The target is a DUF413 domain-containing protein, or possibly one domain of it. Its site spans helices and loops, mixing charged side chains with aromatic rings.

Target sequence: MATITRDQLIRKPFNDFRNYPYGFARSGDFSIRESDALTQYGCLISAMLDGQYVPTSAEDVALLAAARGENAPQTAVEKAWAKYQARINRPKVASMYGRGRVSDDSLDTDSSEDDVLVED

Starting minibinder, 84 residues: GPLYVLRLADGFVYEFEDPAAIVYAAYSYVRRAYFPFEVVADLDELEAELRYLIRNAEGDEELEDAREALRYFREVRRFLRALQ

Nothing here rests on measurement: every structure and outcome is computed. At the start, the binder's second strand meets target F17, its first helix lies across target P13, N15, F17 and Y22, and its third helix reaches target R26. Each mutant is made from, and compared with, the best design so far.

## Mutant 1: P36D

Does the P36D variant hold on to the target more tightly?

Prediction: Seemingly yes, by a large margin. Binder P36, in a loop, has no lasting contact with the target, whereas aspartate there forms a salt bridge with target R11. Giving that positive side chain a negative partner probably explains the gain. The swap is carried forward.

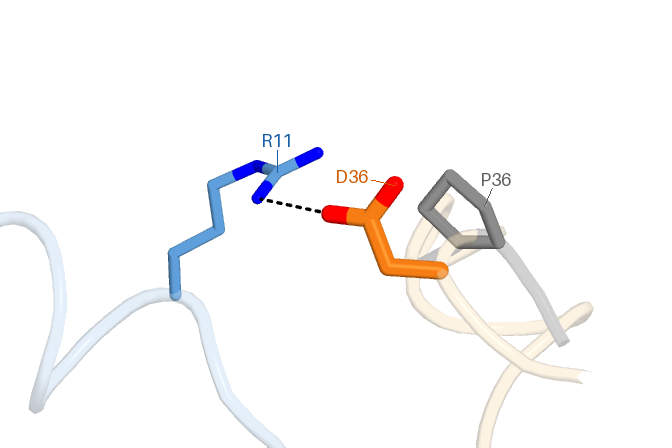
P36D beside target R11, with the old side chain gray, the new one orange and the target's residues blue. Only one of the repeated predictions is pictured each time, with dashes for its possible hydrogen bonds; the discussion ignores those that don't recur across predictions.

## Mutant 2: F12E/F35P

In the computational model, does F12E/F35P tighten or loosen the complex?

Prediction: It tightens the complex. On the binder's second strand, F12 only grazes target K12, while glutamate forms a salt bridge with it. Binder loop residue F35 has no stable contact by this stage, and proline there just brushes target R11. The charge pair is the likelier cause, though neither swap is tested alone. Both are kept.

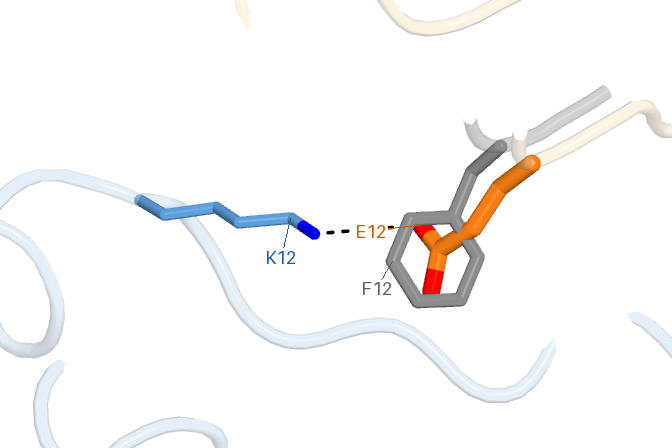
F12E beside target K12.

## Mutant 3: F16Y

Is the F16Y variant a weaker or stronger partner for the target?

Prediction: Much weaker, it appears. Binder F16, on the second strand, rests against target F17. Tyrosine makes only glancing contact with target F17 and P21. It differs by a single hydroxyl, which suggests that this spot has little room or tolerance for a polar tip. F16 stays.

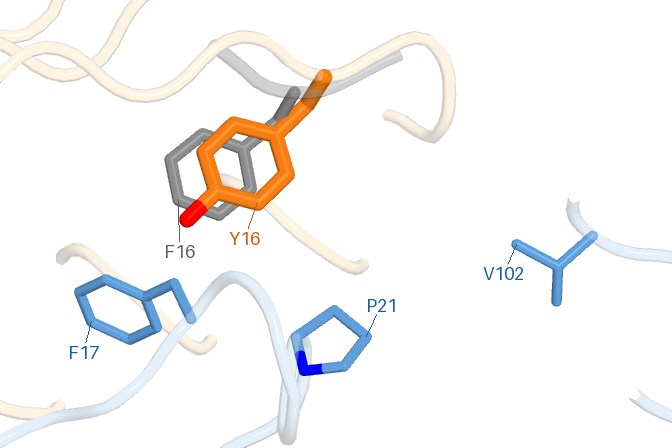
F16Y with target F17, P21 and V102.

## Mutant 4: E15V

What is the binding outcome of E15V?

Prediction: Impaired binding. Neither glutamate nor valine at this second-strand position keeps in contact with the target, so the contacts do not explain the loss. The binder retains E15.

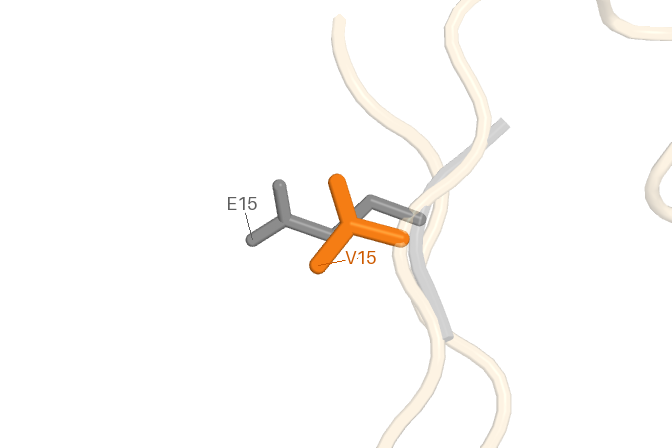
E15V, with no target residue near enough to be drawn.

## Mutant 5: E15F/A21W/R32H

How would you characterise the impact of E15F/A21W/R32H on the bound state?

Prediction: The bound state is destabilised. Binder position 15 still does not engage the target. In the first helix, tryptophan at 21 keeps alanine's contact with target Y22, hydrogen bonds to it and reaches target P21. Histidine at 32 stays against target P13 and T39 but lacks arginine's salt bridge to target D36.

Elsewhere, binder D18 lets go of target Y22, and binder R31 loses its bridge to target D36. These losses may outweigh the added contacts, but no single swap can be blamed. None is kept.

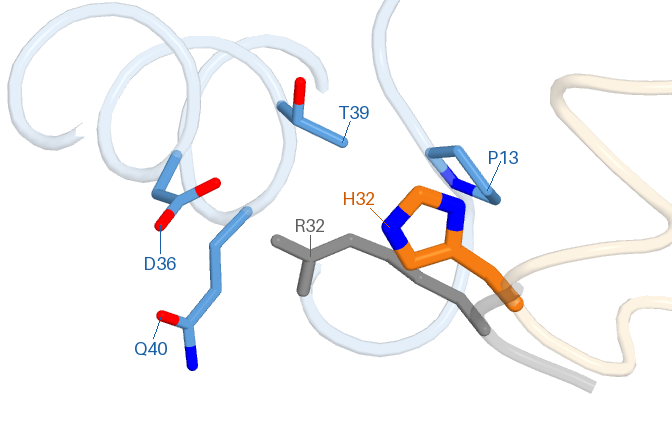
R32H with target P13, D36, T39 and Q40.

## Mutant 6: D18L

Were the binder to carry D18L, how would it fare relative to the best design so far?

Prediction: Likely far worse. Binder D18, in the loop before the first helix, lies against target Y22 and hydrogen bonds to it. With leucine, the binder cannot be placed reliably on the target, so its new contacts are unknown. A leucine side chain cannot hydrogen bond, which is a plausible cause. D18 stays.

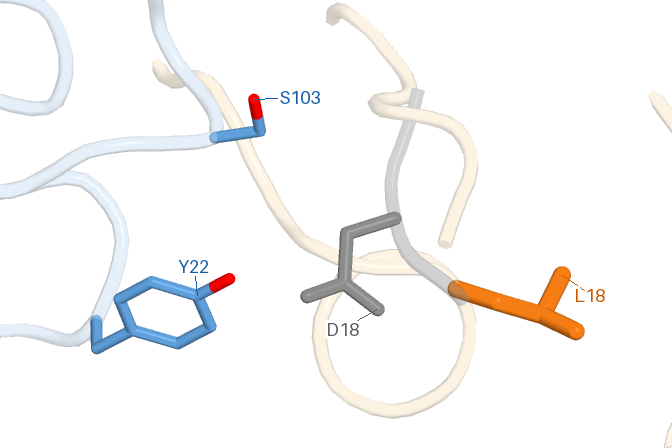
D18L, laid onto the earlier design's pose, with target Y22 and S103.

## Mutant 7: D18A/E68R

Does the D18A/E68R variant hold on to the target more tightly?

Prediction: Seemingly not; its grip loosens greatly. Alanine at binder position 18 loses the hydrogen bond to target Y22 and hardly reaches the ring. In the third helix, E68R replaces a salt bridge to target R26 with a positive charge close to that arginine. The binder shifts, and its Y34 comes away from target R11. Both swaps look harmful, though their shares cannot be separated, and both are dropped.

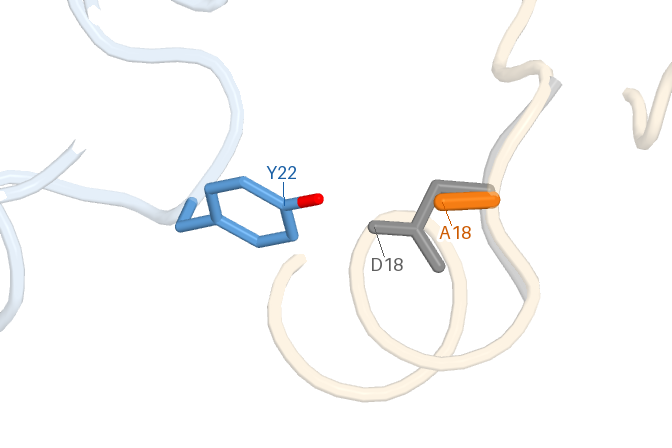
D18A beside target Y22, with the old binder laid onto the new pose.

## Mutant 8: R32Y/Y34F/D65I

In the computational model, does R32Y/Y34F/D65I tighten or loosen the complex?

Prediction: It tightens the complex. Tyrosine at binder position 32 preserves the contacts with target P13 and T39, and meets target D36 through a hydrogen bond instead of a salt bridge. In the following loop, F34 covers target R11, K12 and P13 just as Y34 does. In the third helix, D65I trades a salt bridge with target R26 for nonpolar contact with target Y22, while binder E64 takes up a bridge to R26.

The gain may come from covering more of target Y22 while the nearby charges keep partners, although no swap is isolated. All three are carried forward.

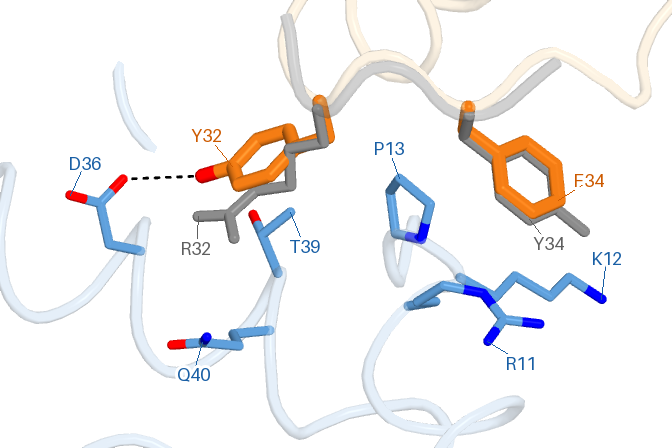
R32Y and Y34F with target R11, K12, P13, D36, T39 and Q40.

## Mutant 9: I65W

Is the I65W variant a weaker or stronger partner for the target?

Prediction: Weaker, it appears. Like isoleucine, tryptophan sits against target Y22, but it also leans on target R26, and binder E64 loses its salt bridge to that arginine. The ring seems to disturb a charge pair worth more than the extra contact. I65 stays.

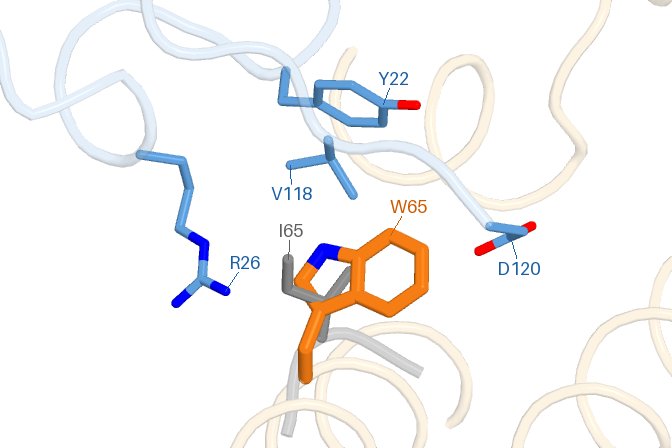
I65W with target Y22, R26, V118 and D120, the old binder laid onto the new pose.

## Mutant 10: E64D

What is the binding outcome of E64D?

Prediction: Essentially unchanged binding. Binder E64, in the third helix, forms a salt bridge with target R26, which the shorter aspartate scarcely reaches. Binder E61 and E68 also pair with R26 and may cover for it. This cautions against blaming the I65W result on the lost bridge alone. E64 is retained.

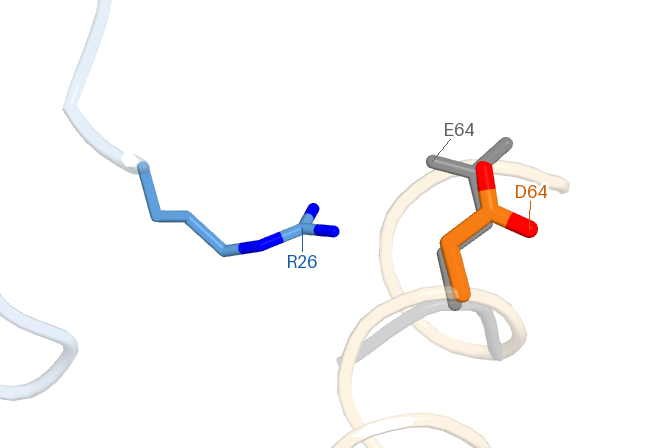
E64D beside target R26.

## Mutant 11: L8Q/F16N

How would you characterise the impact of L8Q/F16N on the bound state?

Prediction: The bound state is destabilised. On the first strand, L8Q exchanges a faint contact with target K12 for an equally faint one with target F17. F16N removes the ring that lies against F17. Three polar links also disappear: binder E12 to target K12, binder Y29 to target N15, and binder Y32 to target D36. Losing the ring may unsettle the wider interface, but L8Q could contribute. Neither is kept.

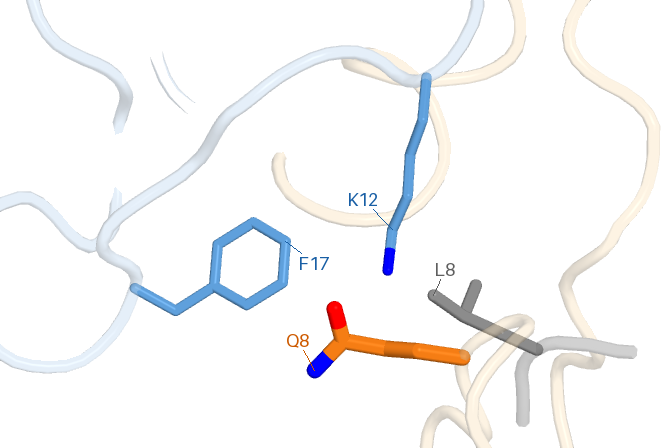
L8Q with target K12 and F17.

## Mutant 12: S28A/F34Y

Were the binder to carry S28A/F34Y, how would it fare relative to the best design so far?

Prediction: Likely worse. Binder S28, in the first helix, hydrogen bonds to target N15; alanine lacks the hydroxyl and merely skims target P13 and N15. Either ring at binder position 34 contacts target R11, K12 and P13. The missing hydrogen bond is the visible suspect, though a cost from F34Y cannot be excluded. Both swaps are dropped.

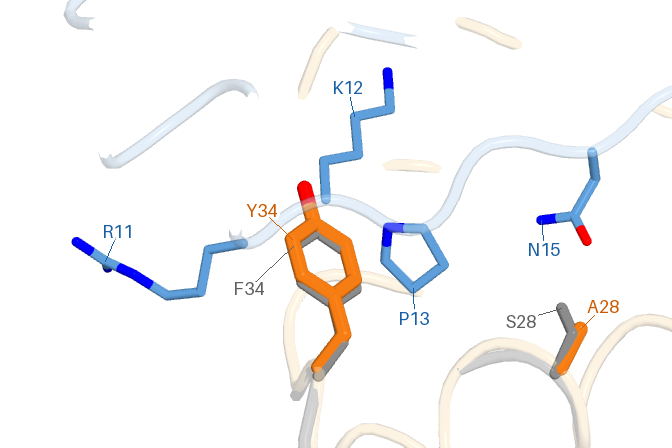
S28A and F34Y with target R11, K12, P13 and N15.

## Mutant 13: Y24I/S28W

Does the Y24I/S28W variant hold on to the target more tightly?

Prediction: Seemingly not; its grip loosens sharply. In the first helix, isoleucine at 24 maintains tyrosine's contact with target Y22. Tryptophan at 28 forfeits the hydrogen bond to target N15 for light contacts with target P13, Y22 and T39. The binder moves, its E68 settling against target R26 while its E64 loses the bridge there. Bulk in place of a small serine may force the move, but Y24I is not tested separately. Neither is kept.

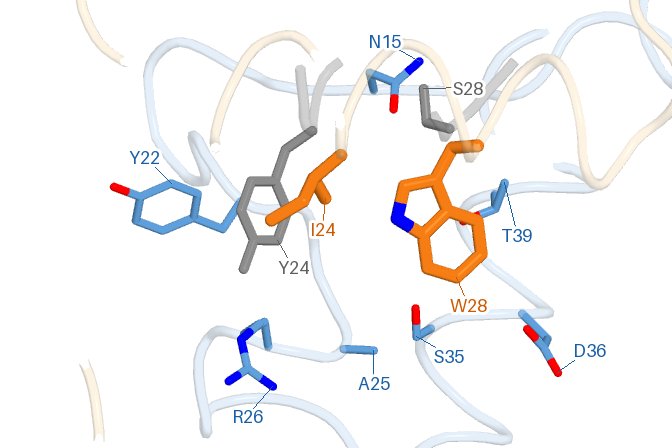
Y24I and S28W with target residues including N15, Y22, R26 and T39.

## Mutant 14: A20Y/R31N

In the computational model, does A20Y/R31N tighten or loosen the complex?

Prediction: It loosens the complex. Both swaps lie in the first helix. Tyrosine at 20 rests on target Y22, which alanine only grazes, while asparagine at 31 gives up arginine's salt bridge to target D36. Binder I65 also leaves target Y22, and binder E64 loses its bridge to target R26. The new ring may simply displace an existing contact, leaving the lost charge pairs uncompensated. Both swaps are dropped.

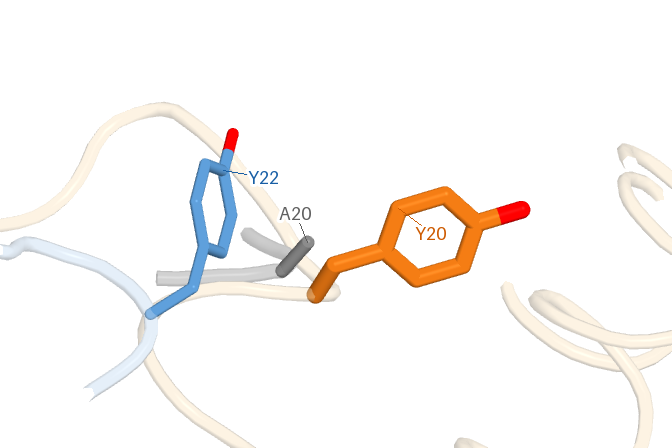
A20Y beside target Y22.

## Mutant 15: I65Y

Is the I65Y variant a weaker or stronger partner for the target?

Prediction: Much weaker, it appears. Tyrosine still contacts target Y22, but the bridge from binder E64 to target R26 is lost, as with tryptophan. Aromatic rings seem to fit here less well than compact isoleucine, although the contacts do not explain why tyrosine costs so much. I65 stays.

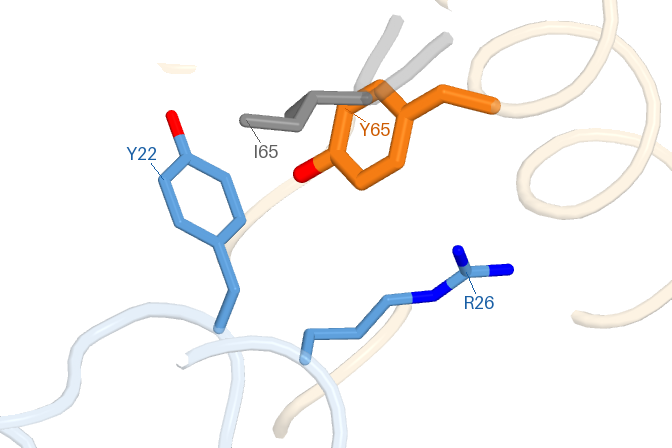
I65Y with target Y22 and R26.

## Mutant 16: F16Y

What is the binding outcome of F16Y now that R32Y/Y34F/D65I is in place?

Prediction: Severely impaired binding. This time tyrosine stays against target F17, as phenylalanine does, so lost contact cannot account for both F16Y results. A penalty for burying the hydroxyl would fit both, but remains an inference. F16 is retained.

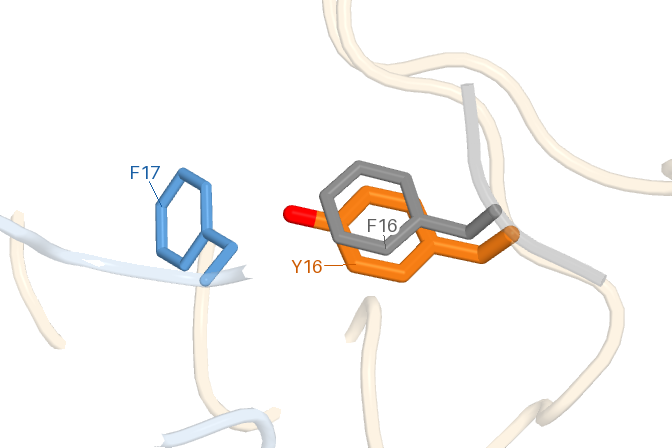
F16Y beside target F17.

## Mutant 17: A21D/F34D/I65D

How would you characterise the impact of A21D/F34D/I65D on the bound state?

Prediction: The bound state is strongly destabilised. Before the swaps, binder A21 and I65 lie against target Y22, and binder F34 covers target R11, K12 and P13. Afterwards, no trustworthy arrangement of the complex emerges. Aspartate is costly to remove from water and probably cannot replace these nonpolar contacts, though each swap's share is unknown. None is kept.

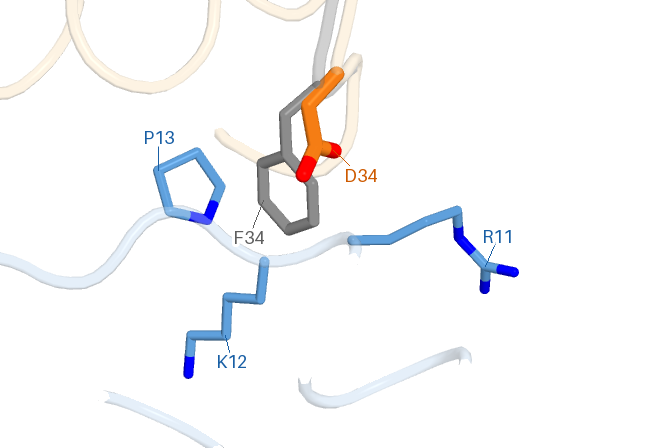
F34D, laid onto the earlier design's pose, with target R11, K12 and P13.

## What the target wants

The best design overall is mutant 8, which carries F12E/R32Y/Y34F/F35P/P36D/D65I and is predicted to bind far better than the start.

Final sequence: GPLYVLRLADGEVYEFEDPAAIVYAAYSYVRYAFPDFEVVADLDELEAELRYLIRNAEGDEELEIAREALRYFREVRRFLRALQ

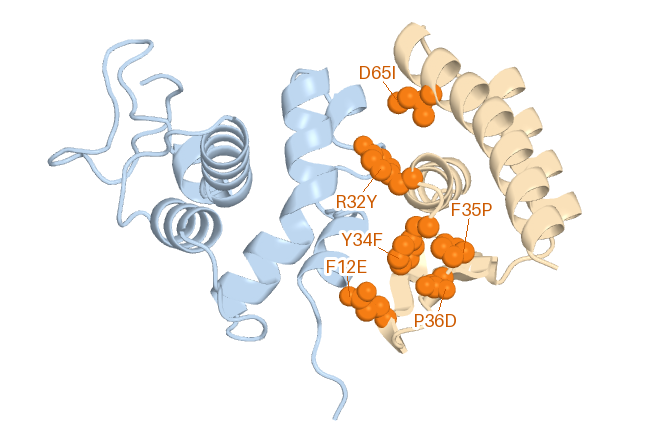
The whole final complex, with the target pale blue, the binder pale orange and side chains that differ from the start as orange spheres.

The predictions favor acidic side chains facing the target's basic ones: aspartate at binder position 36, whose gain comes with a bridge to target R11; D10 and E12 for target K12; and E61, E64 and E68 for target R26, with aspartate tolerated at 64.

Around the target's rings, they favor closely fitting, largely nonpolar contacts. Binder Y14, F16, A25 and Y29 surround target F17; binder A21, Y24 and I65 meet target Y22; and binder Y32 and F34 cover target P13. Polar links complete the interface, from binder D18 to target Y22, binder S28 and Y29 to target N15, and binder R31 and Y32 to target D36.

On the binder, the predictions disfavor tyrosine at 16, valine at 15, leucine at 18 and large aromatics at 65. Less certainly, because the swaps come in groups, they also argue against replacing S28 or R31, setting a positive charge beside target R26, and putting aspartate into the nonpolar contacts.